Client: An arginine on the flagellar protein FliT meets aspartates from my nanobody in the starting model. How do mutations across this interface fare?

The FliT target is: MSKPENHDKSITDQWISWKKILDASQQLVQLAEQKNWSRLERLQQDRDQLIEQFFLAQPHPELISKIQSDIKTICDQDRKIIQMVEKNREQLGAEAQRLKSMKNRIQQYVSTEKS

The starting nanobody, numbered sequentially rather than by an antibody scheme, is: QVQLVESGGGSVQAGGSLRLSCVASGDLSSMNAVGWFRQAPGKEREGVAALDVGDGSTYYADSVKGRFTVSLDNAKNTVYLQMNSLKPEDTALYYCAAMKRRGFTLFYPEDYDYWGQGTQVTVSA

The predicted pose of the binder on its target:
């Protein structure tokens, strides 16, 4: 026997929207692992808009405990993404410093060359 | 418009491997994404693995990451799911799907326009 759809439709719609947010957050981690930064930026913007839209209304009381737990998961995932971005910046910075050091060595050799 | 036909399902012992294939009647290179979903008895259909056709990036459910690999062979118009280190909890009907229009995530079934009939995978302990 099915429940009245009108009463269940609101909580079901909120659950579906929330699951989209969770799926996007999991996908963001994997995009960061794949260094697909442009897709990561685009999906992050879309997810944050969906989060904003989701909280324009009060979450149904039956979902609050799940949402609070999932918010912690999302924050942990975002923290991992930040760490991967910073590691990528450090790697790029180290390569830039190596090239700068090579240029300086070459300039030293040229300046010590006798006429 | 596009028909998807899965094959390669079957029975295997835990720890074994299977490779699922999905042949399409239409050009998969024109899709936004292709992917695999599964449904175990009494459970909702869930995303397993998906591939963004535009840049080749992949997305996996946490329960299969590291064990399953999705790939697309444009020349054969075929998407594959290589399943290694299979577990009894992987037992399900596996569906191939394709997304024509850009969706929000790669694992939301309502964004997929074309679906296959499914192929059964059974993993015994």
């Amino acid at each position: 026997m099915s429940k009245p759809e009108n009463h269940d439709k609101s909580i079901t719609d909120q659950w579906i929207s929330w699951k989209k947010i969770l799926d996007a957050s999991q996908q963001l981690v994997q995009l960061a692992e794949q260094k697909n930064w442009s897709r990561l930026e685009r999906l992050q913007q879309d997810r944050d808009q969906l989060i904003e839209q989701f909280f324009l209304a009060q979450p149904h009381p039956e979902l609050i405990s799940k949402i609070q737990s999932d918010i912690k998961t999302i924050c942990d995932q975002d923290r991992k993404i930040i760490q991967m971005v910073e590691k990528n910046r450090e790697q790029l910075g180290a390569e830039a410093q190596r090239l700068k050091s090579m240029k300086n060595r070459i300039q030293q050799y040229v300046s010590t060359e006798k006429s | 418009q596009v028909q998807l036909v899965e094959s390669g399902g079957g029975s295997v012992q835990a720890g074994g491997s299977l490779r699922l294939s999905c042949v399409a009647s239409g050009d998969l290179s024109s899709m936004n994404a292709v992917g695999w979903f599964r449904q175990a008895p009494g459970k909702e259909r869930e995303g397993v693995a998906a591939l963004d056709v535009g840049d080749g990036s992949t997305y996996y459910a946490d329960s299969v990451k590291g064990r399953f690999t999705v790939s697309l062979d444009n020349a054969k118009n075929t998407v594959y799911l290589q399943m290694n280190s299979l577990k009894p909890e992987d037992t399900a009907l596996y569906y191939c799907a394709a997304m024509k229009r850009r969706g929000f995530t790669l694992f939301y079934p309502e964004d997929y326009d074309y679906w296959g009939q499914g192929t059964q995978v059974t993993v015994s302990a």

Consultant: Every structure and binding outcome here is computed, not measured. That arginine is Arg39, paired with the binder's Asp52 and Asp55 in CDR2, while CDR3 lies against FliT's helices. Each round is compared with the baseline, the best design so far.

Client: Take S57L. The binder's Ser57, in CDR2, grazes FliT's Leu31, Gln34 and Asn36.

Consultant: It is predicted to impair binding. No reliable pose emerges, perhaps because leucine is too long for this spot.

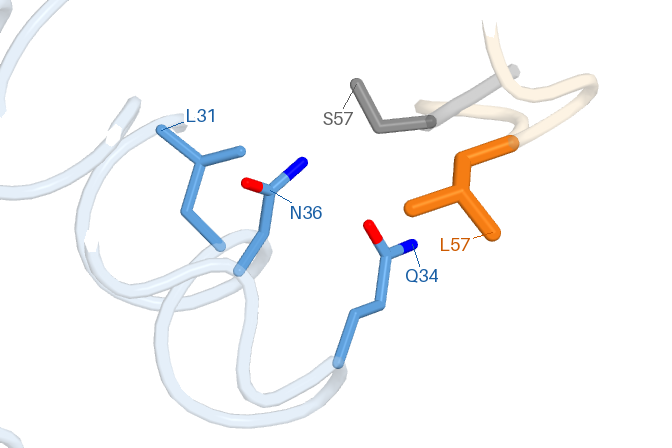
S57L near FliT's Leu31, Gln34 and Asn36, with the old side chain gray, the new one orange and target residues blue. Throughout, dashed lines are the polar contacts of just the one model drawn; the text counts only contacts that most of the models share.

Client: What about F104D? Phe104, in CDR3, rests against the target's Lys20, Ala24, Asp46, Arg47 and Leu50.

Consultant: That is predicted to impair binding severely, leaving the placement uncertain. Aspartate probably sacrifices nonpolar contact while bringing negative charge near FliT's Asp46.

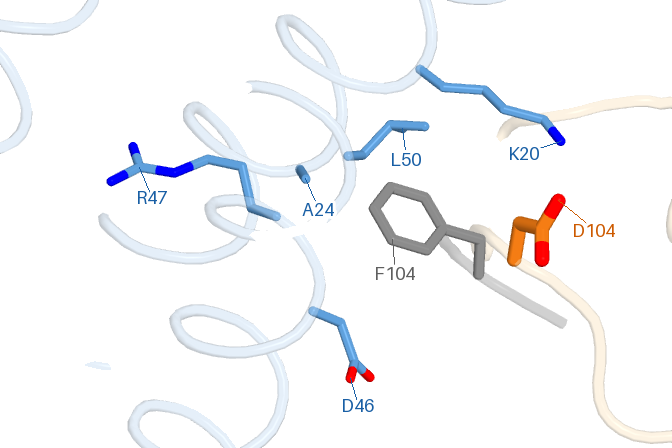
F104D, laid onto the earlier pose, with FliT's Lys20, Ala24, Asp46, Arg47 and Leu50.

Client: And F107M, where the CDR3 phenylalanine only brushes FliT's Asp23?

Consultant: The swap is predicted to impair binding. There is no dependable pose, and so faint an original contact doesn't explain why.

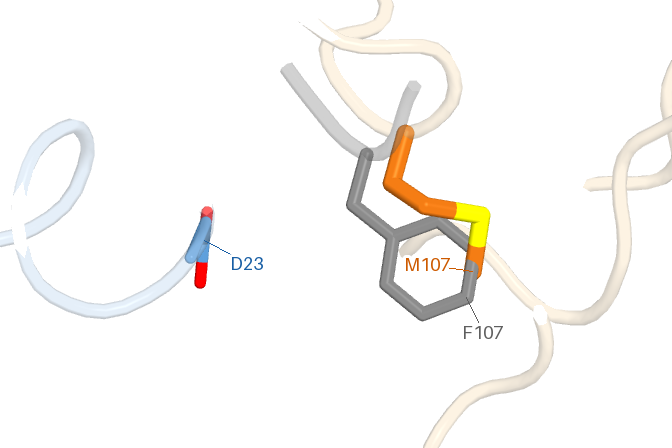
F107M beside FliT's Asp23.

Client: Consider S57V with Y59I, both in CDR2. Ser57 skims FliT's Leu31, Gln34 and Asn36; Tyr59 leans on its Gln26, Gln27 and Gln30.

Consultant: Together they are predicted to improve binding, and both enter the baseline. Val57 settles against the target's Leu31, and Ile59 keeps Gln27 and Gln30. Elsewhere, the binder's Glu44, Asp52 and Phe104 gain close contact with FliT's Trp15, Arg39 and Leu43, respectively. Compact branched side chains may fit well here, though neither mutation can be credited alone.

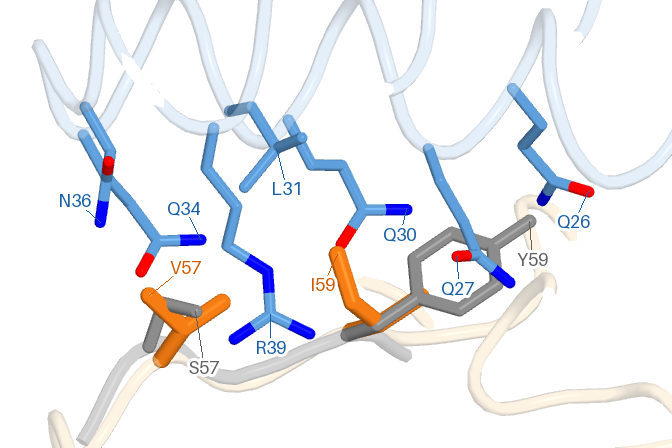
S57V and Y59I among FliT's Gln26, Gln27, Gln30, Leu31, Gln34, Asn36 and Arg39.

Client: How about V53T and Y108F? Val53, in CDR2, has no lasting target contact; Tyr108, in CDR3, touches FliT's Lys20.

Consultant: Predicted binding is essentially unchanged, so the baseline stands. Thr53 stays clear, Phe108 touches FliT's Ile16 and Lys20, and the binder's Phe104 loses Leu43. The tyrosine hydroxyl seems dispensable.

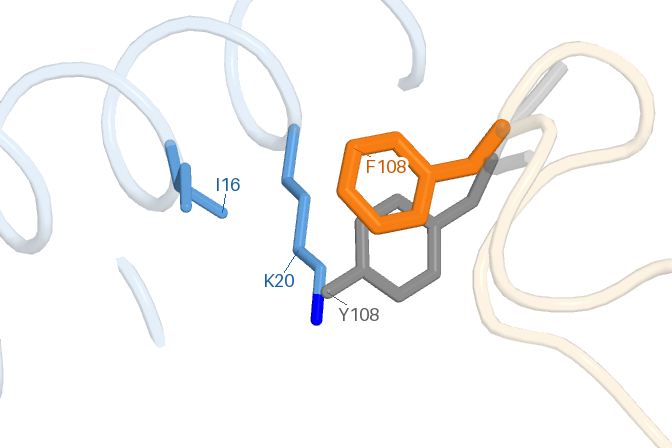
Y108F beside FliT's Ile16 and Lys20.

Client: Suppose we pair F104E with T105Q. Phe104 contacts the target's Lys20, Ala24, Leu43, Asp46 and Leu50, and Thr105 its Ala24 and Gln27.

Consultant: The pair is predicted to impair binding sharply, with no trustworthy pose. An acid near FliT's Asp46 is again suspect, but the longer glutamine could also contribute.

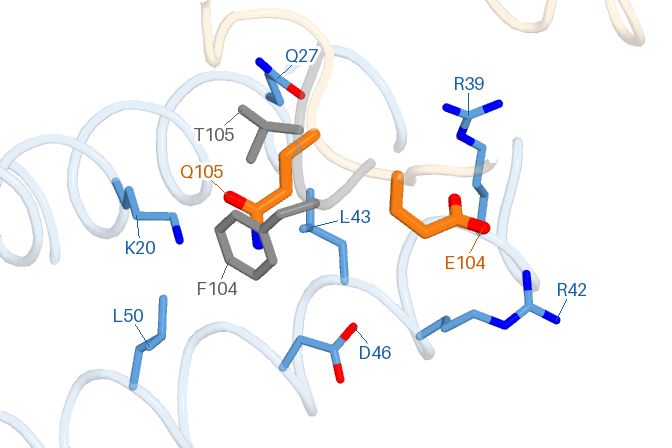
F104E and T105Q, laid onto the earlier pose, with target residues including Lys20, Gln27, Leu43, Asp46 and Leu50.

Client: What if that same Phe104, along with Tyr108 on FliT's Lys20, is replaced through F104V and Y108V?

Consultant: This is predicted to improve binding, and both valines are kept. Val104 touches the target's Asp46 and Leu50, and Val108 its Lys20 and Asp23. The binder's Glu110 reaches Ile16 and forms a salt bridge with Lys19, while its Asp111 pairs with Lys20. Contacts from the binder's Glu44 to Trp15 and Val57 to Leu31 disappear, as does Asp52's packing against Arg39. Less bulk may let CDR3 bring its acids to the lysines.

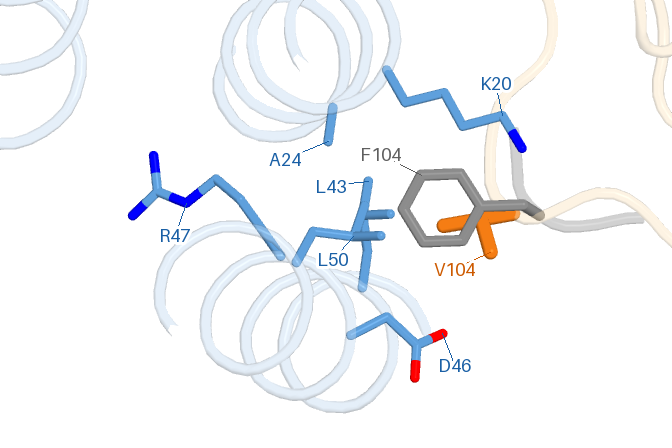
F104V with FliT's Lys20, Ala24, Leu43, Asp46, Arg47 and Leu50.

Client: Now I59V and L106D. Ile59 lies against FliT's Gln27 and Gln30, and Leu106, in CDR3, has a backbone hydrogen bond to its Asp23.

Consultant: They are predicted to impair binding greatly, and the pose becomes doubtful. Asp106 may be repelled by the target's Asp23, though trimming Ile59 could also cost contact.

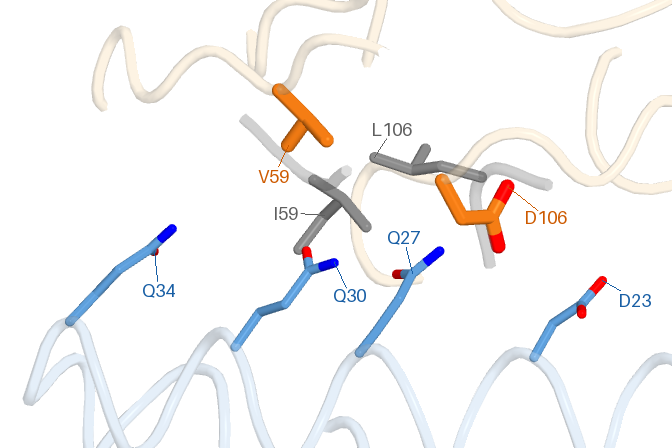
I59V and L106D near FliT's Asp23, Gln27, Gln30 and Gln34.

Client: What of T105P with D111P, both in CDR3? Thr105 hydrogen-bonds to FliT's Asp23 and nestles against it and Ala24; Asp111 pairs with its Lys20.

Consultant: The prolines are predicted to impair binding heavily. No clear pose forms. They remove a hydroxyl and a charge while constraining the backbone, any of which might matter.

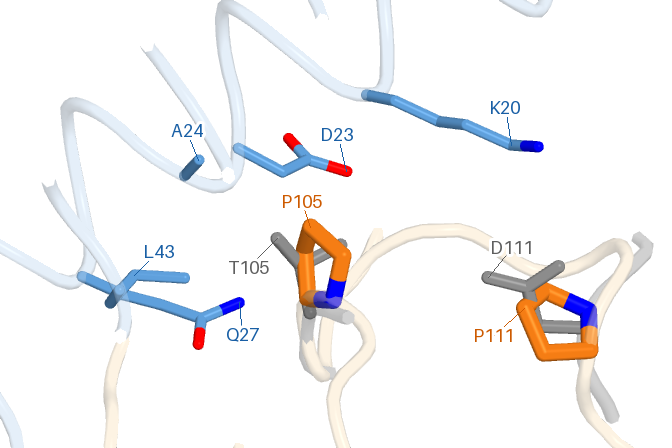
T105P and D111P with FliT's Lys20, Asp23, Ala24, Gln27 and Leu43.

Client: And T105S with L106P? Both old residues hydrogen-bond to FliT's Asp23, Leu106 through its backbone.

Consultant: This combination is predicted to impair binding severely, without a settled pose. Proline lacks the amide hydrogen that a backbone bond to aspartate would likely use, although serine's share is unknown.

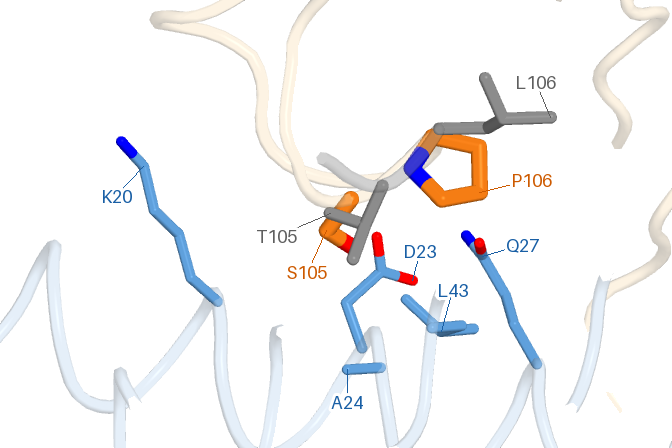
T105S and L106P, laid onto the earlier pose, with FliT's Lys20, Asp23, Ala24, Gln27 and Leu43.

Client: How does L106A do, given Leu106's backbone bond to FliT's Asp23?

Consultant: It is predicted to improve binding greatly and joins the baseline. Ala106 keeps that bond and fits against the target's Gln27. The binder's Val104 gains a backbone hydrogen bond to Gln27, its Thr105 trades Ala24 for Lys20, and its Val108 reaches Lys19. A small neutral side chain probably lets the loop sit more snugly on the helix.

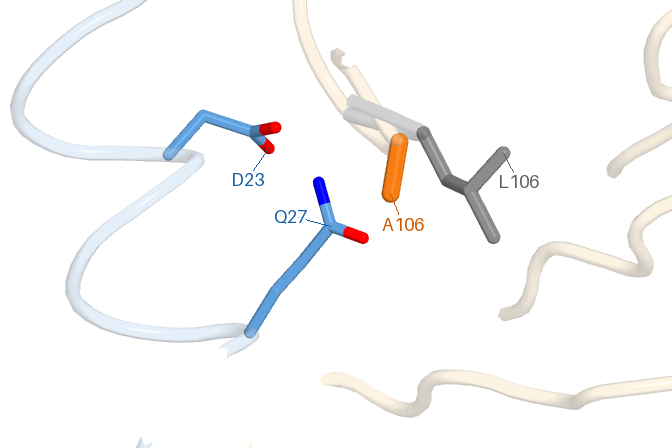
L106A beside FliT's Asp23 and Gln27.

Client: Then V108P, where the valine touches FliT's Lys19, Lys20 and Asp23?

Consultant: Proline here is predicted to impair binding sharply. The binder has no convincing placement, possibly because the ring distorts the loop beside Asp23.

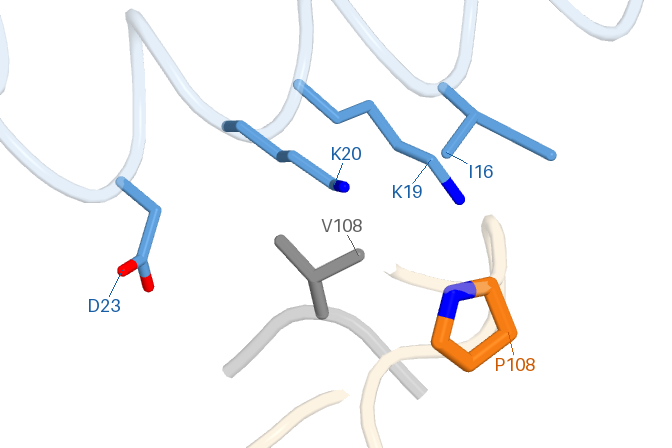
V108P, laid onto the earlier pose, with FliT's Ile16, Lys19, Lys20 and Asp23.

Client: What about T105E? Thr105 sits against the target's Lys20 and Asp23.

Consultant: That is predicted to impair binding heavily, leaving the pose unresolved. Despite the nearby lysine, glutamate may be too long, or be repelled by Asp23.

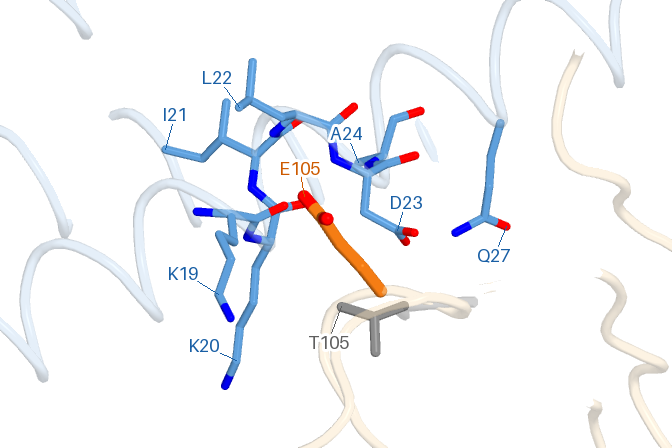
T105E, laid onto the earlier pose, with target residues including Lys20, Asp23, Ala24 and Gln27.

Client: Take R101E with V104F. Arg101, in CDR3, makes no stable target contact; Val104 touches FliT's Asp46 and bonds through its backbone to Gln27.

Consultant: Binding is predicted to stay about level, so neither is adopted. Glu101 remains unengaged. Phe104 keeps the backbone bond and covers the target's Ala24, Leu43, Asp46 and Leu50. Broader contact brings no evident gain.

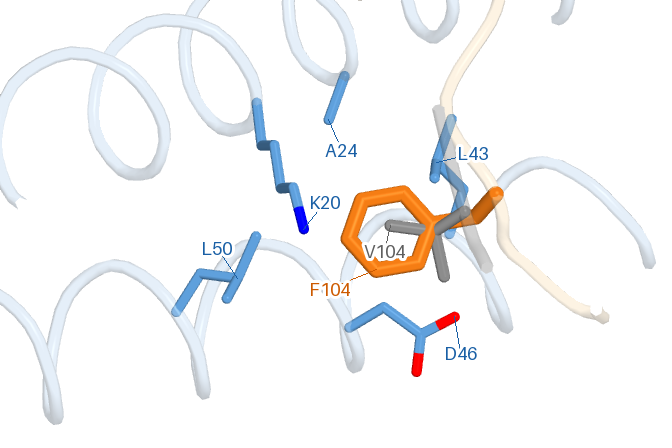
V104F with FliT's Lys20, Ala24, Leu43, Asp46 and Leu50.

Client: And V104F, replacing those same valine contacts, with R102P? Arg102, also in CDR3, has no consistent partner on FliT.

Consultant: Again, predicted binding hardly moves, and the baseline holds. Pro102 finds no partner either, while Phe104 rests on the target's Gln27 and retains its backbone bond. That bond may matter more than side-chain size.

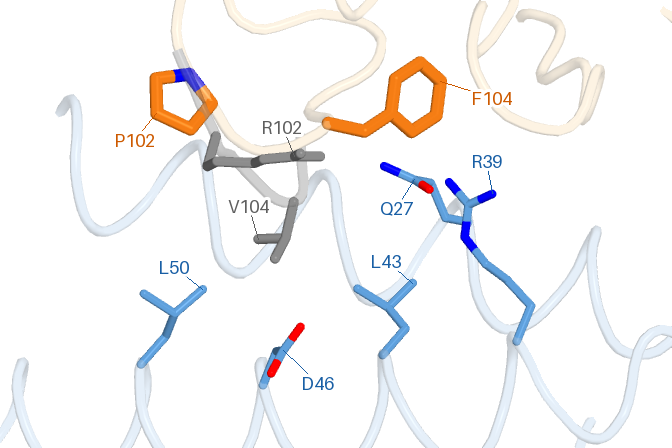
R102P and V104F with FliT's Gln27, Arg39, Leu43, Asp46 and Leu50.

Client: What happens with V108D, at the valine touching FliT's Lys19, Lys20 and Asp23?

Consultant: It is predicted to impair binding greatly. Asp108 forms a salt bridge with Lys20, but the pose shifts. The binder's Val104 and Ala106 lose their backbone bonds, and its Thr105 leaves Lys20. Its Ile59 and Asp62 reach FliT's Leu31 and Gln26, while its Arg102 nears the like-charged Arg39. Repulsion from Asp23 may displace the loop.

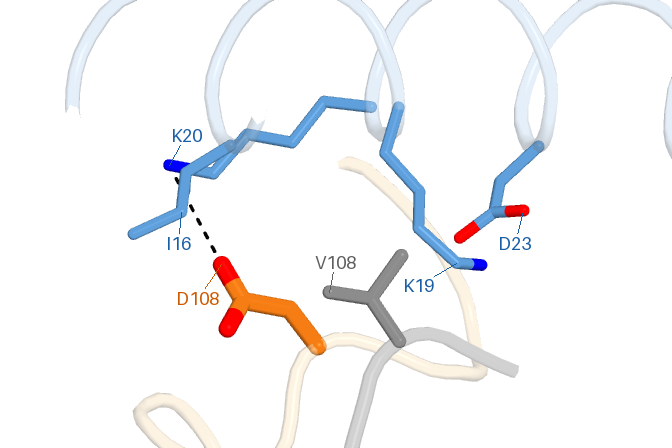
V108D near FliT's Ile16, Lys19, Lys20 and Asp23.

Client: How about F107W with D111E? Phe107's backbone bonds to FliT's Asp23, and Asp111 pairs with its Lys20.

Consultant: These are predicted to impair binding severely. Both interactions survive, Trp107 adds contact with the target's Gln26, and Glu111 also lies against Lys20, so the contacts don't explain the loss.

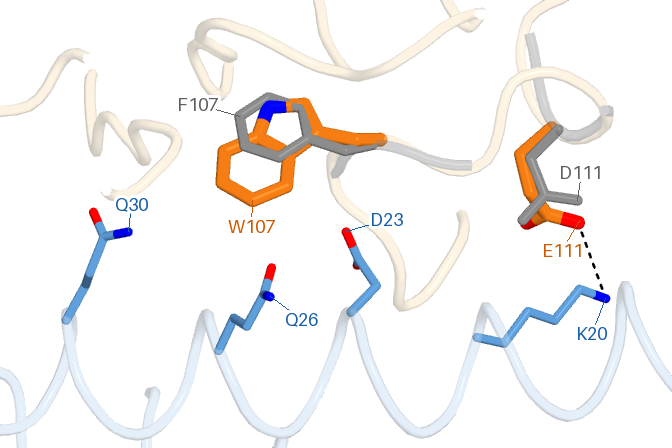
F107W and D111E with FliT's Lys20, Asp23, Gln26 and Gln30.

Client: Which design comes out best overall?

Consultant: The one carrying S57V, Y59I, F104V, L106A and Y108V. It is predicted to improve binding greatly over the start, with a confidently modelled interface.

Its sequence is: QVQLVESGGGSVQAGGSLRLSCVASGDLSSMNAVGWFRQAPGKEREGVAALDVGDGVTIYADSVKGRFTVSLDNAKNTVYLQMNSLKPEDTALYYCAAMKRRGVTAFVPEDYDYWGQGTQVTVSA

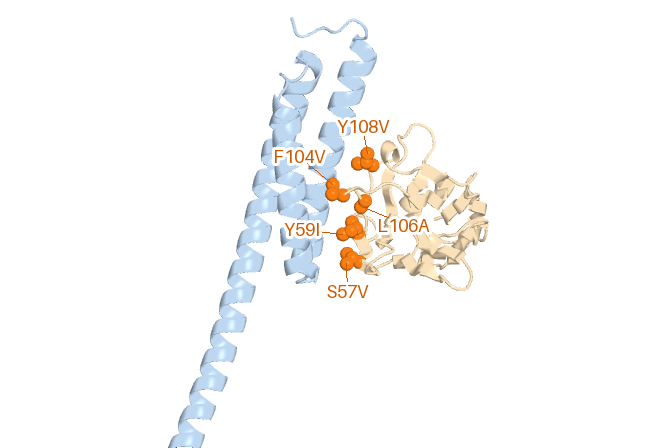
The final complex, with FliT pale blue, the binder pale orange and side chains that differ from the start as orange spheres.

Client: So what does FliT want from a binder?

Consultant: The predictions favor a compact CDR3 whose backbone hydrogen-bonds to FliT, from binder positions 106 and 107 to Asp23 and from 104 to Gln27. That goes with alanine at 106, threonine at 105, phenylalanine at 107, valine at 108, and valine or phenylalanine at 104.

They favor acids facing the target's basic residues: Asp52 and Asp55 at Arg39, Glu110 at Lys19, and Asp111 at Lys20. The binder's Ile59, which arrives together with Val57, covers FliT's Gln27 and Gln30. Its Thr58 and Tyr60 make backbone bonds to Gln34 and Gln30, and its Lys65 pairs with Glu33.

They disfavor leucine at binder position 57, methionine at 107, acids at 104, 105 and 108, and proline at 108. An acid at 106, proline at 105, 106 or 111, and Trp107 with Glu111 also look risky, although these appear only in combinations. Above all, they favor keeping added negative charge away from FliT's Asp23 and Asp46, even where a lysine lies within reach.